# Side-chain substitutions in a minibinder against an ACT domain-containing protein

The target was an ACT domain-containing protein from a Syntrophobacteraceae bacterium.

Target sequence: MRMAMPADSRILEILRQVGAAEPASIKLTKILQSPEQDFFAFSLAAGKSKELSRILDQLARSSVNVRFFNSHLGSKDQVRIQLCIDADSHMDAIRFFQAEENAGNLESLHHRLGVRILSLYPFSGEAKVAERLLSMLRFQNIKILGLNCATSVISCVIPTCDCELATASLRRTFIFP

Starting minibinder: EFELIKSKKKTFIFKSKNGSVLTLNDDGSFIISFNDDGDDDDDDDEKKFLKIIKKFYKEKKKK

The predicted pose of the binder on its target:
């Protein structure tokens, strides 16, 4: 794997063959990888949007660091939340969220242990960075659990086992200062 | 196989049949929440969301 990497035109040839014939030069300031995280997703029923604030306050009081957060409108006016917390937090997060679900404060709880957040810091052209990121990860068959493209940073959540491949591929795809 | 669910205050929400959601804001920011309930085929969702994002930015390419 390592021997065939950046000086080899094989990867560019493969990208050309799948329709990405000539990737434009896109510059990043940096790519950061988080410590290992645990991923949680759940829905808030209609009329329970204030429960999110309470849950986040409780995490904060427990010194739990939330490093990734997505919210969007789901089915039937529900709100779907995706978040990541440090895998080594002192709080038993699975137990906490399960208790909240059992109490009816959230629904459709799902979790995945062992993910990481890759954060890309664009030098310019955030849309092009997100576009290139998604295309590269799809080409590598790396599953993405969530993605957040903000003005100054693009973050994605992927399984820990894929992080080395993803990072190596991205460092070959983007240009750094 | 996706629908525009909501267009309010220039936020566009696209939901796939597999449960993945793209939320696209007028300022160019966006969130993608992929289907998180297990091992299933969401390759089409990534491709379709990419197409929507490309089209949106092409039209937003102002000036």

All structures and changes in binding described here were computed, and none was measured.

## The fourth strand and the helix

Round 1 combined I32R, D37E and K54L, and was predicted to weaken binding relative to the starting design, the initial reference. The binder's Ile32 had paired its backbone with target Leu147, while Asp37 had only grazed target His110. Binder Lys54 had formed a salt bridge with target Glu131, which leucine cannot do. The variant had no reliable modelled pose, so its own contacts were unknown.

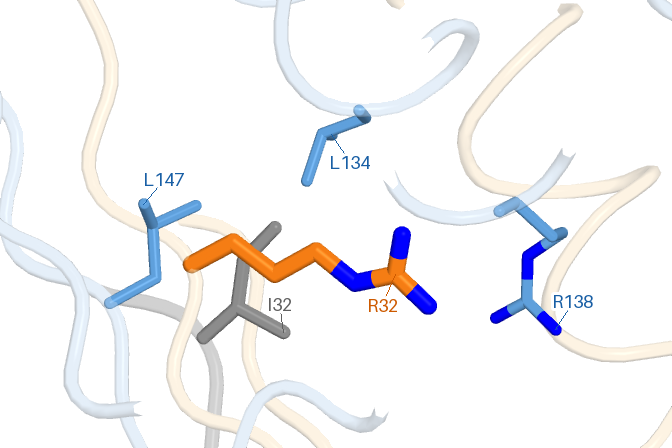
I32R near target Leu134, Arg138 and Leu147, with the old side chain gray, the new one orange and target residues blue. The close-ups each come from a single predicted structure, whose polar contacts are dashed; a bond that most other predictions lack is treated as absent in the text.

In round 2, F30V, S33I and D42G gave a predicted loss. Binder Phe30 had rested against target Ala130, Leu147 and Cys149, and Ser33 had hydrogen-bonded to target His72 and Gln82. Binder Asp42 had been marginal. A smaller side chain at 30 or the missing hydroxyl at 33 could have mattered, but no dependable pose emerged.

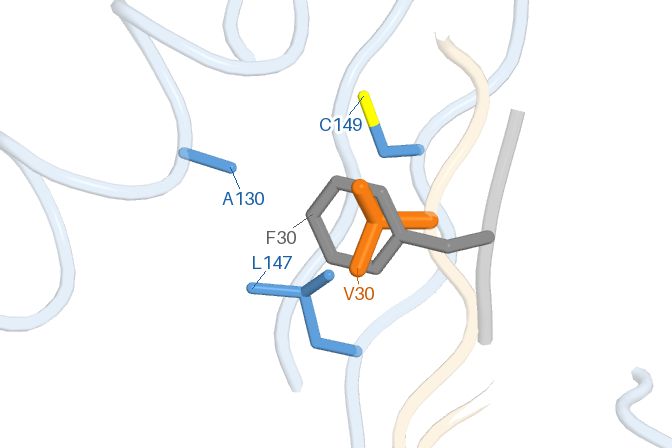
F30V with target Ala130, Leu147 and Cys149.

Round 3 paired F30V with D36Q and E46W, and was predicted to destabilize the complex, again leaving the pose uncertain. Besides shrinking residue 30, it removed the charges of binder Asp36, which had bridged to target Arg80, and Glu46, which had lain against target Arg138.

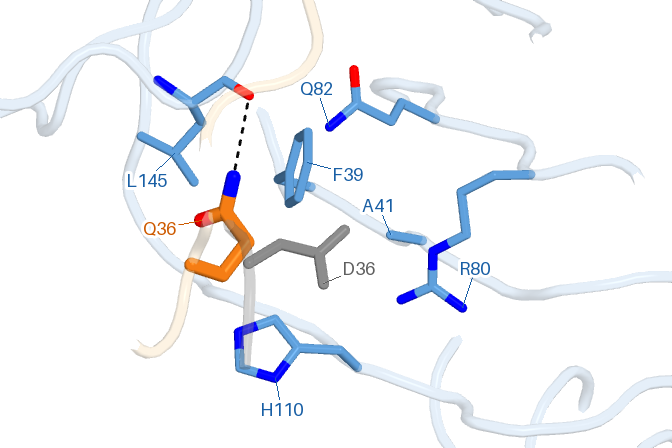
D36Q with target Phe39, Ala41, Arg80 and His110.

G38A, L50K and K54A, in round 4, were expected to reduce affinity. The variant could not be placed with confidence. Binder Gly38 had hardly touched the target, but Leu50 had packed against target Glu131 and Leu134. A charge beside Leu134 may have been costly, as may the loss of binder Lys54's salt bridge.

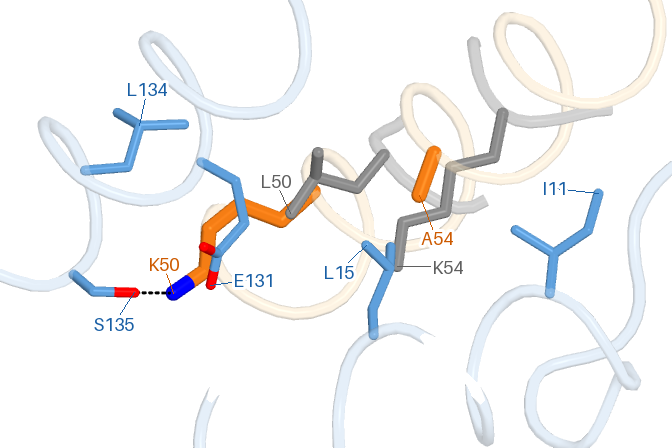
L50K and K54A with target Glu131, Leu134 and Ser135.

Round 5 tested S29T alone, which was predicted to strengthen binding. Serine, in the binder's fourth strand, had only brushed target Cys149 and Ala150, whereas threonine packed against Ala150. Its extra methyl group probably improved the fit, and its branched shape suits strands. This design became the reference.

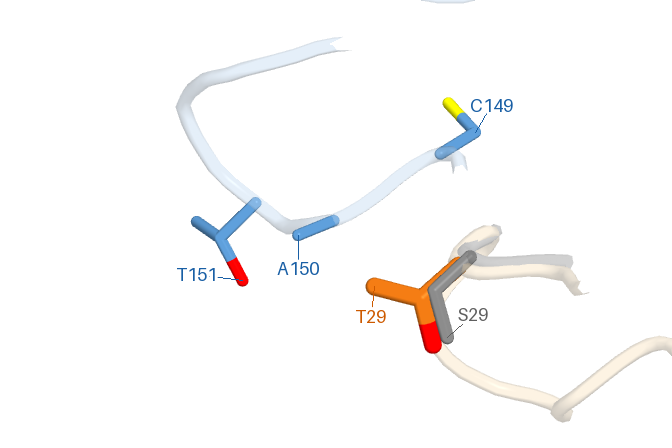
S29T with target Cys149, Ala150 and Thr151.

F34Y, in round 6, left predicted binding about the same and was not kept. In the binder loop after that strand, either ring packed against target Ile144 and Leu145, with a backbone hydrogen bond to Leu145. The added hydroxyl apparently offered little.

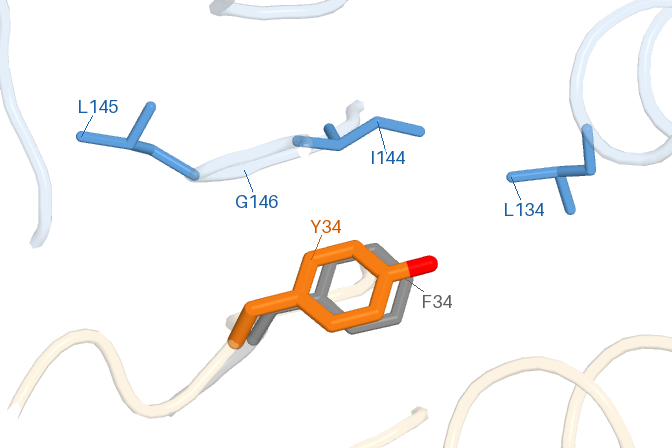
F34Y with target Leu134, Ile144 and Leu145.

## The sheet facing target His72 and Leu73

Round 7 introduced I5F, with no clear change in expected affinity. Ile5, in the binder's first strand, had barely reached target Leu73, and the larger phenylalanine found no lasting contact. The reference stayed.

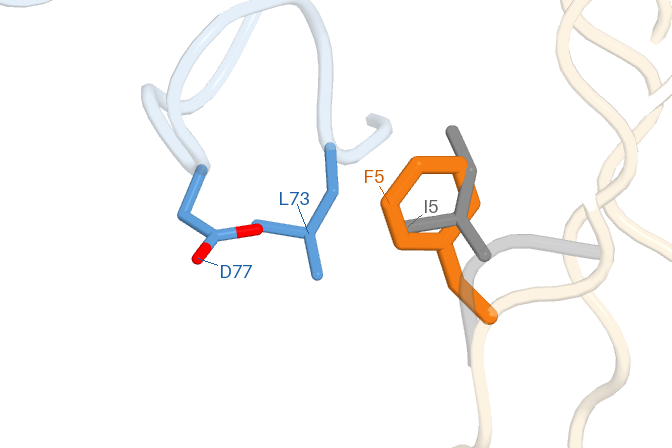
I5F with target Leu73 and Asp77.

Round 8 brought V21Y, I31S and D44E, for a large predicted gain. In the binder's third strand, Val21 had touched target His72, while tyrosine reached both His72 and Arg80. Aromatic rings pack well against histidine and arginine, which may explain some of the gain. Binder residue 31 exchanged target Asn70 for Asn148, and residue 44 had no steady partner in either form. The binder's first strand also gained contacts with target Leu73, Gly74 and Ser75. The contributions were not separated, and all three substitutions entered the reference.

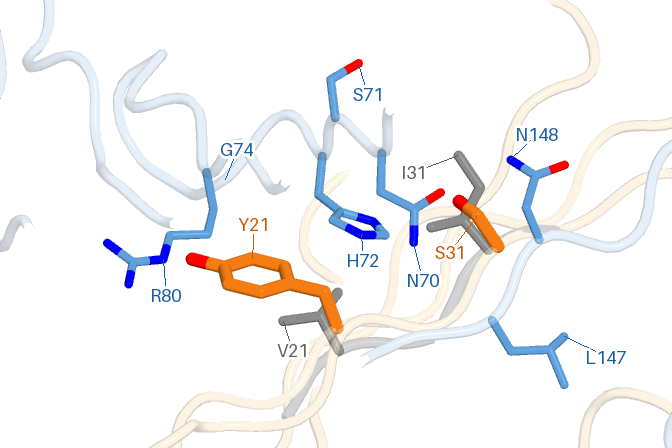
I31S and V21Y with target Asn70, His72, Arg80 and Asn148.

In round 9, I13V, Y21A and S33A were predicted to destabilize the complex greatly. Each trimmed a binder side chain. Val13 scarcely reached target Leu73, and Ala21 kept target His72 but lost Arg80. Ala33 still touched the target, but lacked serine's hydrogen bonds to Asn70, His72 and Gln82.

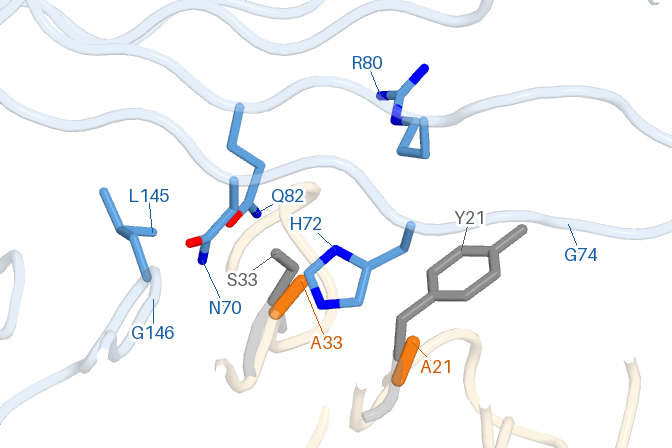
S33A and Y21A with target Asn70, His72, Arg80 and Gln82.

## The loop and its neighbouring strands

Round 10 combined K6Q, I13V and D36S, leaving predicted binding essentially unchanged, and the reference stood. Binder Gln6 lost lysine's packing on target Leu73 and its salt bridge to Asp77. Binder Val13 loosened its hold on Leu73, and Ser36 lost target Phe39 and only skimmed His110. These contacts seemed dispensable, suggesting that round 9's loss came mainly from positions 21, 33 or both.

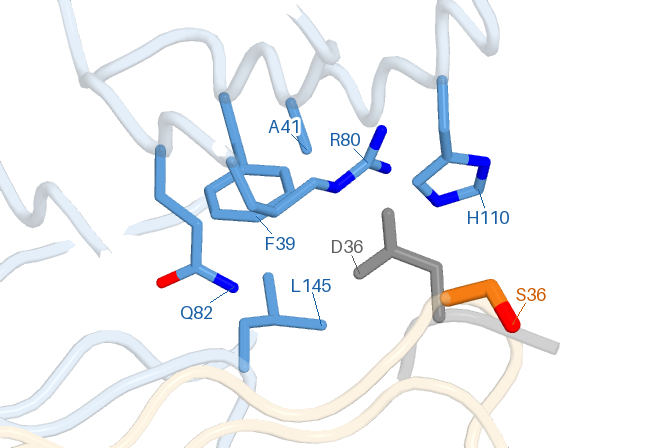
D36S with target Phe39, Arg80 and His110.

F34Y, D36E and L50Y, in round 11, were expected to reduce affinity. Binder Tyr34 retained target Ile144 and Leu145 but lost a backbone hydrogen bond to Gln82. Binder Glu36 gained a salt bridge to target Arg80, and Tyr50 added a hydrogen bond to target Glu131. Elsewhere, the binder lost some packing on target Ser75 and Leu134. The contacts did not clearly explain the result, and new polar bonds were no guarantee of a gain.

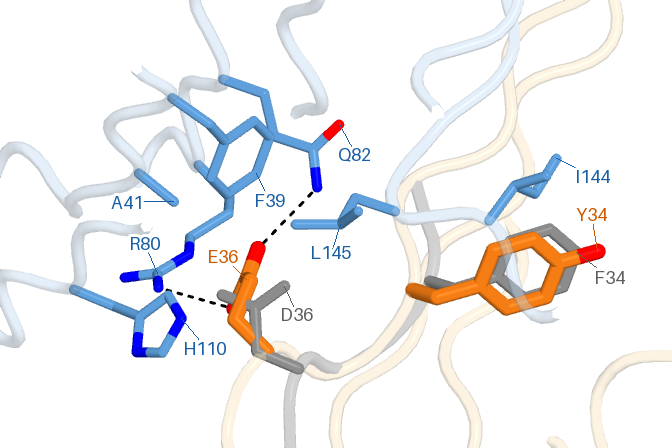
D36E and F34Y with target Arg80, His110, Ile144 and Leu145.

Round 12 tested D39E, which was neutral for predicted binding and was set aside. At the start of the binder's helix, aspartate had lacked a steady partner, and the longer glutamate only just reached target Lys143.

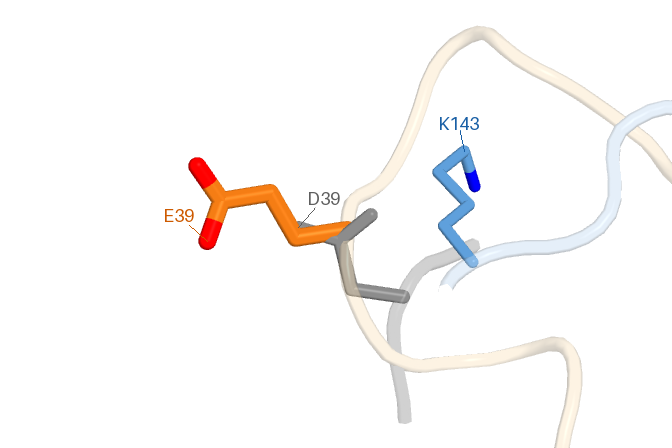
D39E with target Lys143.

In round 13, Y21E was predicted to weaken binding sharply, and no trustworthy pose remained. Binder Tyr21 had covered target His72 and Arg80. Although glutamate could in principle pair with arginine, the result suggested that this site preferred a broad, uncharged surface, consistent with the earlier valine and alanine variants.

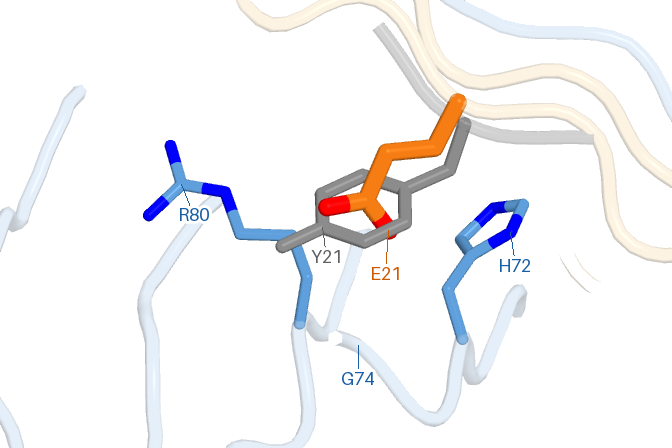
Y21E with target His72, Gly74 and Arg80.

## The surface around target Glu131 and Arg138

Round 14 combined F30Y, D43E and Y57R, and was predicted to stabilize the complex. Binder Tyr30 kept target Leu147 and the backbone pairing with Cys149, but gave up Ala127 and Ala130. Binder Glu43 stayed against target Arg138 without aspartate's salt bridge. Binder residue 57 left target Ala127 and, as arginine, took over the salt bridge to Glu131 from Lys54. The new pairing may have helped, as may added sheet contacts with target His72 and Gly74, but no substitution was isolated. This became the reference.

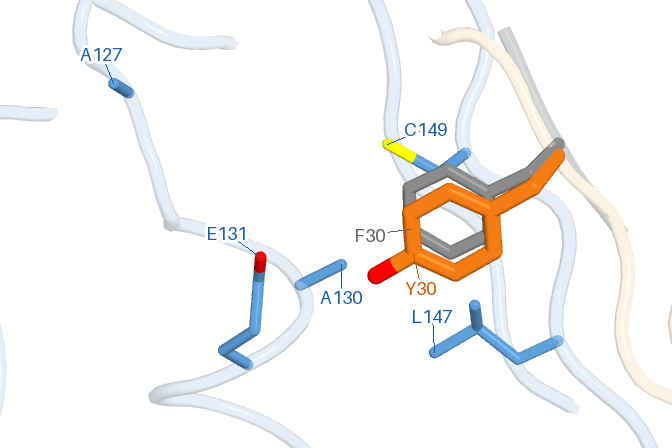
F30Y with target Ala127, Ala130, Leu147 and Cys149.

Round 15, with I5F, F34Y and K54Y, produced no appreciable change in expected affinity and was not carried forward. Binder Phe5 again found no partner, and Tyr34 added target Gly146 to its usual contacts. Binder Lys54 had already disengaged, which probably made it easy to replace, and tyrosine there made no steady contact either.

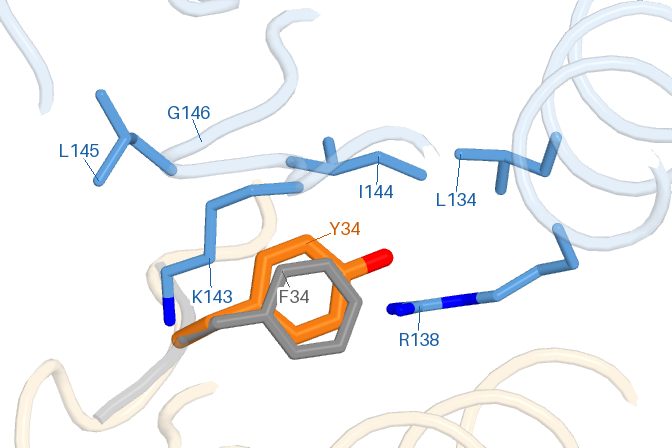
F34Y with target Ile144, Leu145 and Gly146.

In round 16, I5M, F34A and E46K gave a large predicted loss, with no reliable pose. Binder Ile5 had been peripheral. However, F34A removed the ring that had packed on target Ile144 and Leu145, and E46K put a positive charge where glutamate had bridged to target Arg138. Either could account for the loss.

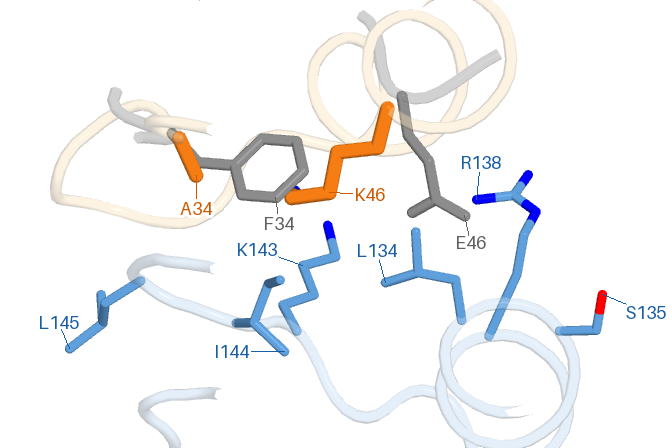
F34A and E46K with target Arg138, Ile144 and Leu145.

## What the target favored

The best design came from round 14. It carried V21Y, S29T, F30Y, I31S, D43E, D44E and Y57R, with a confidently modelled interface and a large predicted gain over the start.

Its sequence: EFELIKSKKKTFIFKSKNGSYLTLNDDGTYSISFNDDGDDDDEEDEKKFLKIIKKFRKEKKKK

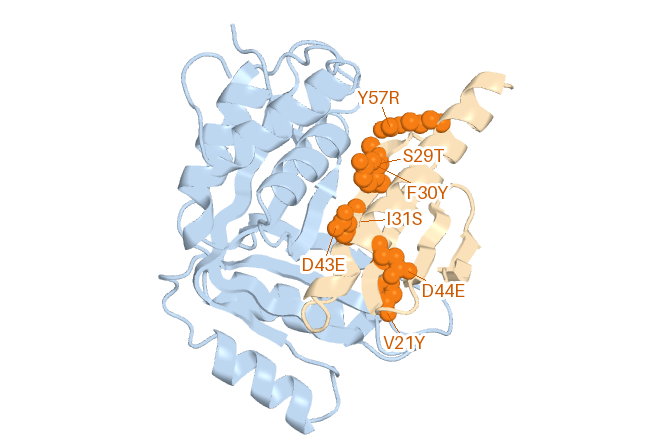
The whole final complex, with the target pale blue, the binder pale orange and side chains that differ from the start as orange spheres.

The predictions favored a binder whose residues 30, 32 and 34 paired their backbones with target Cys149, Leu147 and Leu145, with aromatic side chains at 30 and 34. Single substitutions supported binder Thr29 against target Ala150 and Tyr21 against target His72 and Arg80. Evidence from combined substitutions pointed to a small hydroxyl side chain at binder position 33, facing target Asn70, His72 and Gln82. On the binder's helix, it favored an acid at 46 for target Arg138, leucine at 50 for Leu134, and a base at 54 or 57 for Glu131.

The clearest thing to avoid was glutamate at binder position 21. Designs with small side chains at 21, 30 or 34, no hydroxyl at 33, arginine at 32, or lysine at 46 or 50 also had weaker predicted binding, though always alongside other substitutions. Binder positions 5, 6, 13 and 39 appeared to tolerate the replacements tried.